Designing a minibinder against CpxR

The target was the DNA-binding transcriptional regulator CpxR from Syntrophoarchaeum.

Target sequence: MAVDDDPRIREVLEMLFKMEGIDIAVASGGEEAIKIIEKEGENIDLLLLDIMMPRMNGWGVVKALKEKGLTDKLLITMLTAKGDPGDEAAGLDEYVFDYITKPFDPDELVVRVKDFLEIMDAAK

Starting binder sequence: PITDAQRVELVRLLRVVFKRIRRMLRELEGLVGGREMRRLTHAGLQYALAVVRARLAELERAN

The predicted pose of the binder on its target:
Amino acid sequence: MAVDDDPRIREVLEMLFKMEGIDIAVASGGEEAIKIIEKEGENIDLLLLDIMMPRMNGWGVVKALKEKGLTDKLLITMLTAKGDPGDEAAGLDEYVFDYITKPFDPDELVVRVKDFLEIMDAAK
Amino acid sequence: PITDAQRVELVRLLRVVFKRIRRMLRELEGLVGGREMRRLTHAGLQYALAVVRARLAELERAN
């Protein structure tokens, strides 16, 4: 699943992963993402989560997932314009698996995602 | 197949191992060149995945 308020990023990610045979769901914001994750449950193995979003930022999504007991059911990868998170991550960093800086290399992203999905699929 | 609890363990293990590797990579940031930094990041990810794959194999044999 990919969560980004930029429709261009969502379109690129949809096209990229469909070309690679990877099922992808997209959401335009944090509230939509949480609803989909609750509904789909174990069908979502990996979350690509933009930090900078209006109303509910990416850390707000991580906090909501933690409060719902969902952080151990999927791998959370943050998409960031900077490297590591600042202090606003306060106790939420331990629930995050990986950080990817934007702009990202499409080929490297695909390889990472395939590696993660292989592990999650083997664990089913 | 592994249990839901064992799957949760694997997710937590992957996060712990990768967090440690990312912390080590942050300590090296600025001390090595950008190409070497990218190489070390890739090697670290592959190490973390190998640790998790080994644990998965152990859990599967135990079931």

All structures and binding outcomes described here were predicted by computation, and none was measured.

Trial 1. Phe18Arg, in the binder's first helix, came out behind the starting design in the prediction and was dropped. It exchanged an aromatic ring for a flexible, positively charged side chain. Neither design could be placed reliably on the target, so no contacts explained the loss.

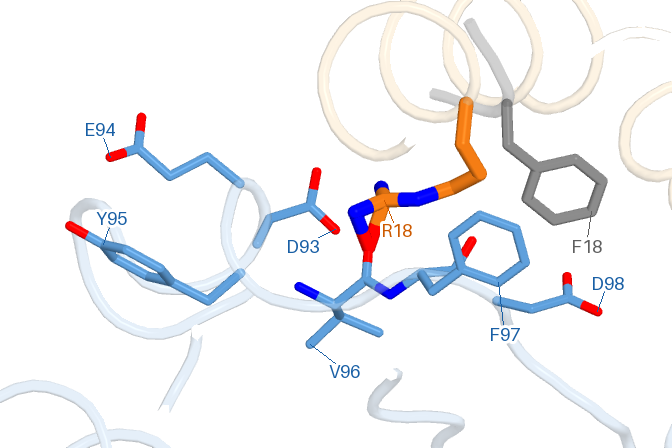
Phe18Arg with target residues Asp93 to Asp98, showing the old side chain in gray, the new one in orange and the target's residues in blue. In every panel, a dashed line is a polar contact in that particular model; a bond that most other predictions lack is treated as absent in the text.

Trial 2. Val8Ala, also in the first helix, left predicted binding about the same. The small alanine only grazed the target's Asp72, and the starting design remained the best so far.

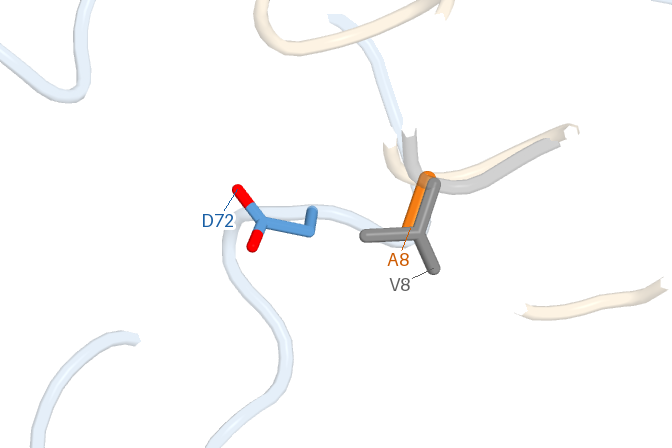
Val8Ala with the target's Asp72.

Trial 3. Val8Ala/Phe18Arg/Lys19Arg was predicted to weaken binding and was set aside. It combined the earlier mutations with a swap that preserved positive charge in the same helix. The loss was consistent with that of Phe18Arg alone, but again there was no dependable model of the complex to interpret.

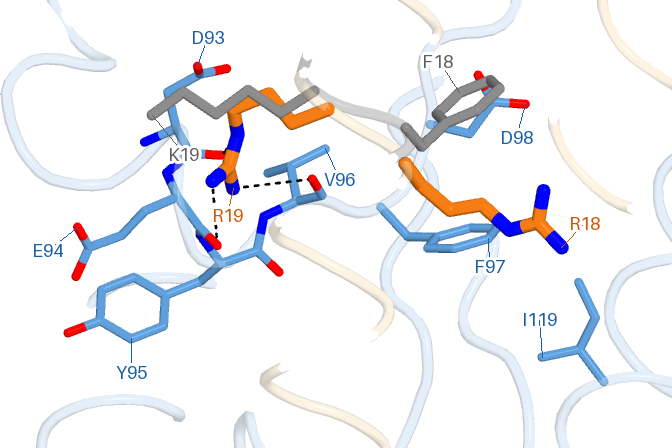
Lys19Arg and Phe18Arg with target residues Asp93 to Asp98 and Ile119.

Trial 4. Ile2Val, which shortened a hydrophobic side chain in the binder's N-terminal loop, made no appreciable difference to the prediction. The binder's placement stayed uncertain, and Ile2 was retained.

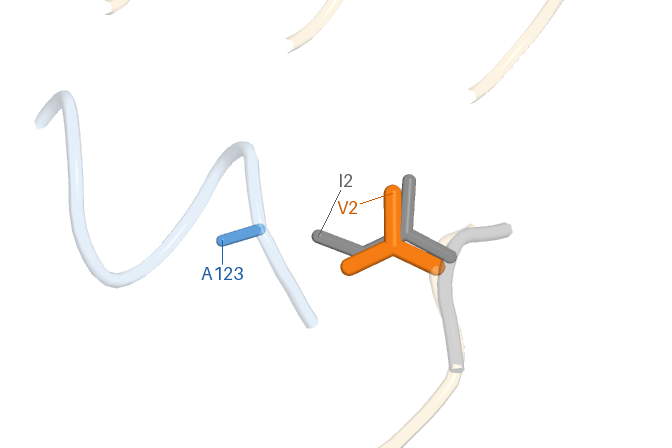
Ile2Val with the target's Ala123.

Trial 5. Arg7Gln, in the first helix, came out ahead in the prediction and gave the best design so far. The binder now took up a defined position. Gln7 hydrogen-bonded to the target's Lys73 and to the backbone of Ala123, and rested against both residues. Arginine had probably been poorly suited to a site beside a positive lysine, whereas a neutral amide could both accept and donate hydrogen bonds there.

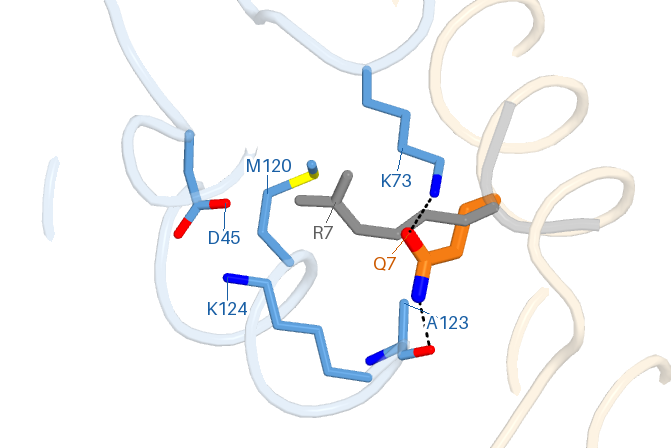
Arg7Gln with target residues including Lys73, Ala123 and Lys124.

Trial 6. Val11Tyr/Arg15Gln/Leu45Glu came out about level with the Gln7 design in the prediction and was not kept. Val11 had touched the target's Lys73, Leu75 and Met120; tyrosine preserved these contacts, reached Leu74 and hydrogen-bonded to Asp45. In the binder's second helix, Glu45 turned a packing contact with the target's Arg112 into a salt bridge. The shorter Gln15, however, lacked the hydrogen bonds that Arg15 had made to the target backbone at Thr71, Leu74 and Tyr95. Gains and losses may have cancelled.

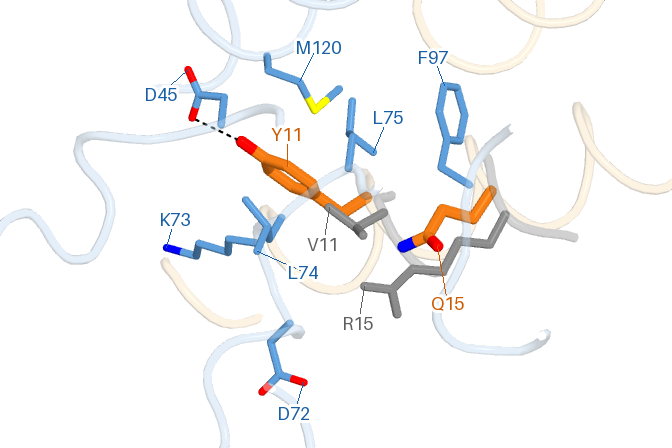
Val11Tyr and Arg15Gln with target residues including Asp45, Lys73, Leu75 and Phe97.

Trial 7. With Gln7Glu/Val8Lys/Arg15Lys, predicted binding was weaker, and the Gln7 design stayed in place. The variant no longer docked convincingly. Val8 had lain against the target's Asp72 and Lys73, so a lysine there may have met charge repulsion from Lys73. Lysine at binder position 15 may also have been unable to span the backbone groups reached by arginine. No single mutation could be blamed.

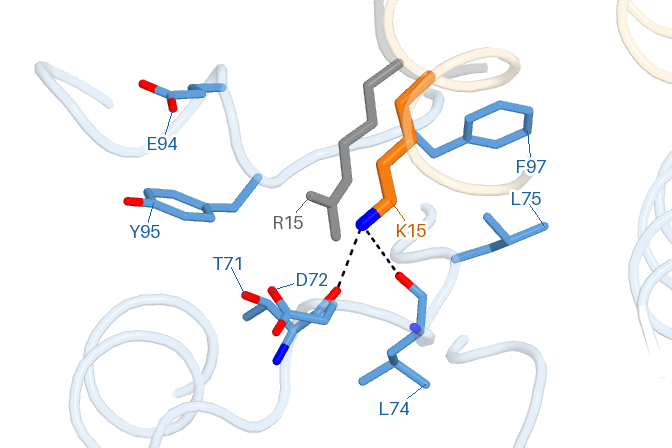
Arg15Lys with target residues including Thr71, Leu74, Tyr95 and Phe97.

Trial 8. Leu10Phe, in the first helix, was predicted to strengthen binding and was carried forward with Gln7. Leucine had scarcely reached the target's Ile119 and Ala123, while phenylalanine packed against both. Better coverage of this nonpolar patch apparently outweighed the contacts given up between binder Gln7 and target Ala123, and between binder Asp4 and target Lys73.

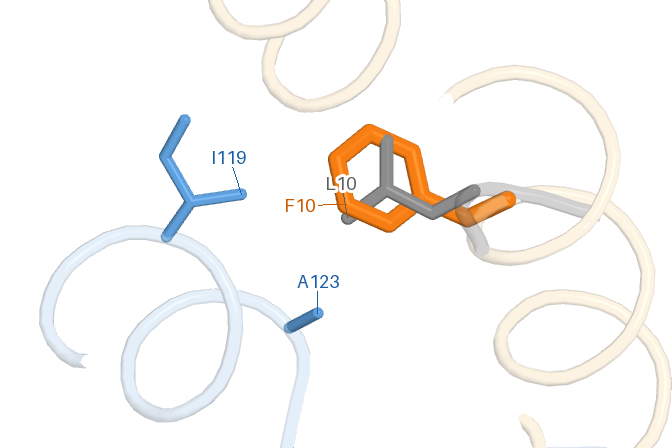
Leu10Phe with the target's Ile119 and Ala123.

Trial 9. Lys19Arg/Leu49Val/Ala57Arg brought a predicted loss against the Gln7/Phe10 design and was discarded. Arg19 preserved the salt bridge to the target's Asp93, and binder position 57 made no lasting contact with either side chain. In the second helix, Leu49 had covered the target's Asp115, Phe116 and Ile119, but valine reached only Ile119. Being shorter and less favorable in a helix, valine was a plausible cause, though it was not tested alone.

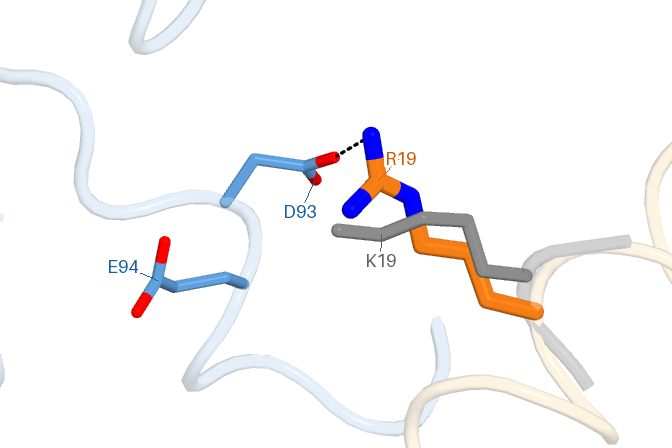
Lys19Arg with the target's Asp93 and Glu94.

Trial 10. Leu14Thr/Arg22Ala/Leu56Tyr fell far behind in the prediction and was not kept. In the first helix, Leu14 had contacted the target's Leu75, Phe97 and Ile119, while Arg22 had made a salt bridge to the target's Asp98 and a hydrogen bond to the Phe97 backbone. In the second, Leu56 had rested on the target's Ala122 and Ala123. The variant had no reliable placement. Alanine's inability to make those polar bonds may have mattered, but its effect could not be separated from the others.

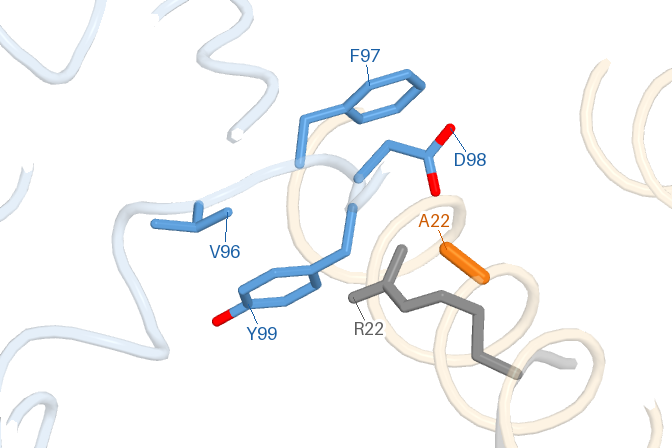
Arg22Ala with target residues Val96 to Tyr99.

Trial 11. Phe10Leu/Leu14Ala/Leu56Arg produced a large predicted gain and became the best design so far. Where Leu56 had offered only packing, arginine hydrogen-bonded to the target backbone at Ala122 and Lys124. Exposed carbonyls at the C-terminal end of a helix generally suit such a positive donor. Leu10 touched the target's Ala123 but gave up Ile119, and Ala14 merely brushed the target's Phe97 and Ile119. These smaller side chains may have let the binder settle differently: its Ile2 and Gln7 now met the target's Lys124, and its Arg12 formed a salt bridge with the target's Asp72. This trial alone could not apportion the credit.

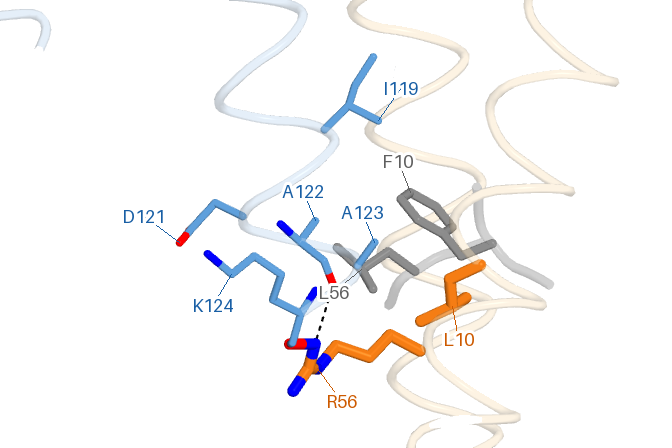
Leu56Arg and Phe10Leu with the target's Ile119 and Asp121 to Lys124.

Trial 12. Predicted binding was far weaker with Gln46Lys/Leu49Lys/Arg56Glu, all in the second helix, and the trial 11 design was retained. Gln46 had hydrogen-bonded to the target's Asp115 and Glu118, and Leu49 had lain against the target's Glu118 and Ile119. Despite adding lysines near acidic residues, the variant found no well-defined position. Likely liabilities were a charge on the nonpolar patch and a glutamate unable to donate hydrogen bonds to backbone carbonyls.

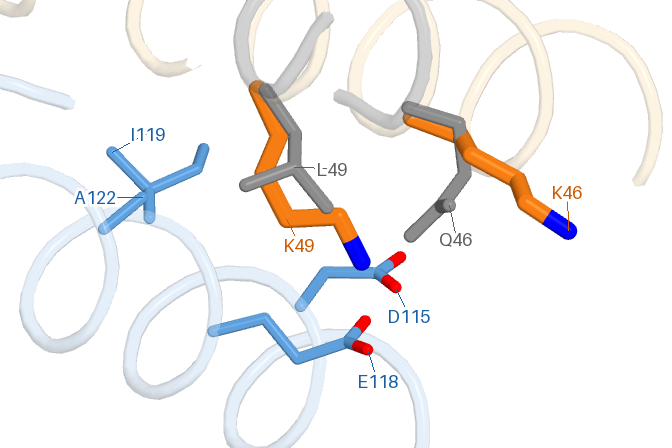
Leu49Lys and Gln46Lys, overlaid on the earlier design's pose, with the target's Asp115, Glu118, Ile119 and Ala122.

Trial 13. Arg22Asn was predicted to weaken binding, so Arg22 stayed. Arginine had hydrogen-bonded to the backbone of the target's Phe97 and stretched across Asp98 and Tyr99. Asparagine managed only a hydrogen bond to Asp98. Binder Lys19 picked up bonds to the target backbone at Asp93 and Val96, but these apparently did not make up for the lost reach along the strand.

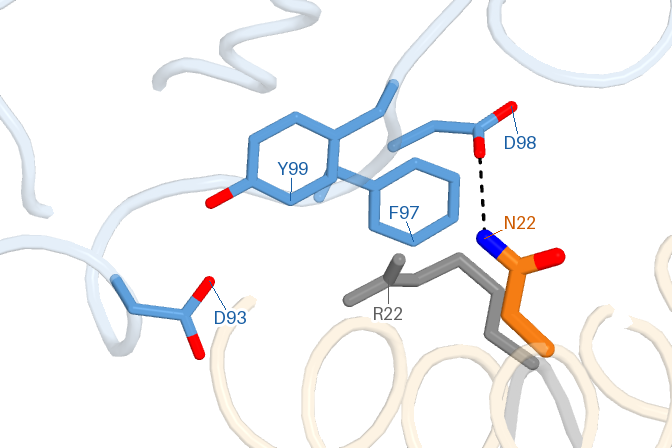
Arg22Asn with the target's Asp93, Phe97, Asp98 and Tyr99.

Trial 14. Leu10Phe, now made in the trial 11 design, came out far behind in the prediction and was dropped. The ring contacted the target's Ile119 instead of Ala123. Binder Gln7 lost its hydrogen bond to target Lys73 and its contact with Lys124, and binder Arg12 lost its salt bridge to target Asp72. The same mutation had been a predicted gain in trial 8, so its effect depended on the rest of the binder. Alongside Ala14 and Arg56, the bulky ring probably nudged the first helix away from its polar partners.

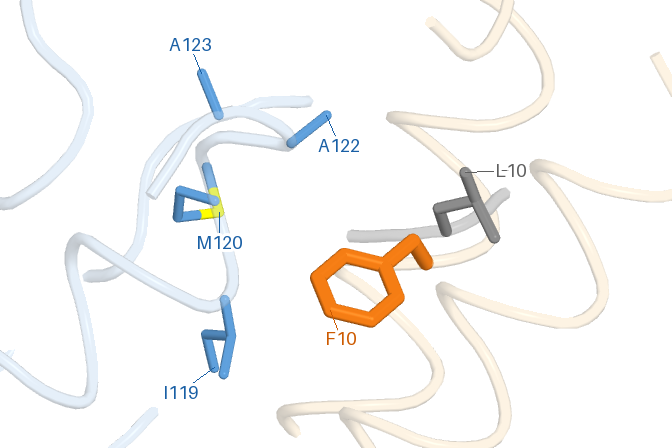
Leu10Phe with the target's Ile119, Met120, Ala122 and Ala123.

Trial 15. Ile2Met/Arg38Lys/His42Met gave a predicted loss, leaving the best design so far unchanged. Met2 still touched the target's Lys124, and Lys38, in the second helix, still touched the target's Glu108. Met42 spread over the target's Glu108, Val111 and Arg112 but lacked histidine's hydrogen bond to Asp115. Bonds from binder Gln7 to target Lys73 and from binder Gln46 to target Glu118 also disappeared. The added packing seemed a poor exchange for these polar contacts.

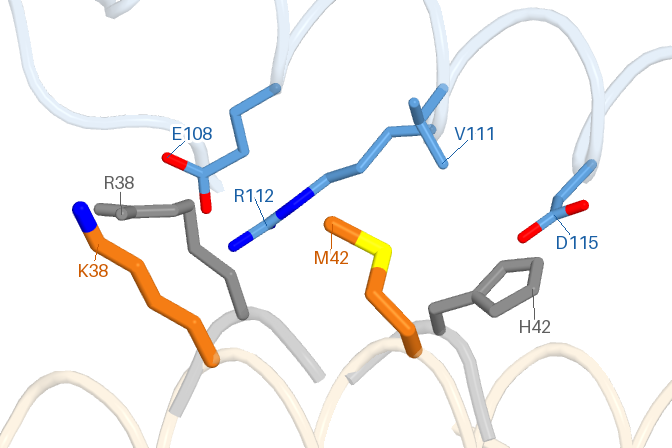
His42Met and Arg38Lys with the target's Glu108, Val111, Arg112 and Asp115.

Trial 16. Ile2Glu/Arg22Lys/Leu45Phe was predicted to weaken binding greatly and was rejected. Glu2 lost isoleucine's contact with the target's Lys124. Lys22 formed a salt bridge with the target's Asp98, but gave up the Phe97 backbone bond and sat near the like charge of Arg112. Leu45 had packed against the target's Phe97, Asp115 and Phe116, and phenylalanine added Arg112 and Ile119. Meanwhile binder Gln46 lost its hydrogen bonds to target Asp115 and Glu118, perhaps displaced by the neighboring ring. The individual contributions remained unresolved.

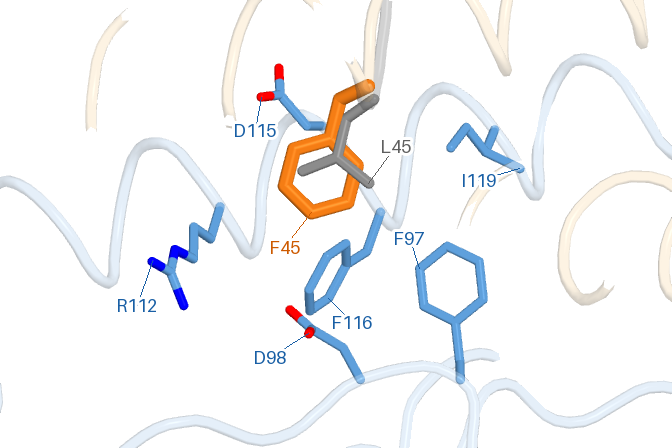
Leu45Phe with target residues including Phe97, Arg112, Asp115, Phe116 and Ile119.

The best design overall was that of trial 11, which came out far ahead of the start in the prediction and had a confidently modelled interface. It differed from the start by Arg7Gln/Leu14Ala/Leu56Arg.

Final binder sequence: PITDAQQVELVRLARVVFKRIRRMLRELEGLVGGREMRRLTHAGLQYALAVVRARRAELERAN

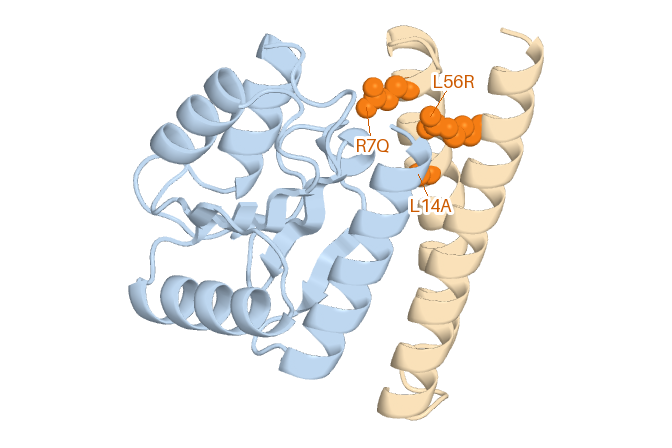
The whole final complex, with the target in pale blue, the binder in pale orange and the side chains that differ from the start as orange spheres.

On the binder's first helix, the predictions favored a neutral hydrogen-bonding glutamine at position 7, beside the target's Lys73, and a long arginine at position 22, along the target's Phe97 to Tyr99. Binder Phe18 packed against target Phe97 and Asp98, and binder Arg15 bonded to the target's loop backbone, although its replacement was tolerated in one combination. Binder Arg12 and Lys19 supplied positive partners for target Asp72 and Asp93.

On the second helix, the favored design placed Leu45 and Leu49 over the target's hydrophobic Phe97, Phe116 and Ile119, with binder His42 and Gln46 offering hydrogen bonds to the acidic patch of target Asp115 and Glu118. Binder Arg56 reached the backbone at the target's C-terminus and did best in company with Leu10 and a small Ala14. Support for these second-helix choices came only from combined mutations.

The predictions disfavored arginine at binder positions 7 and 18, a short side chain at 22, and phenylalanine at 10 once Ala14 and Arg56 were present. They also went against combinations that shrank or charged position 49 or put an acid at 56. In the final design's background, they consistently preferred intact hydrogen bonds to extra hydrophobic bulk.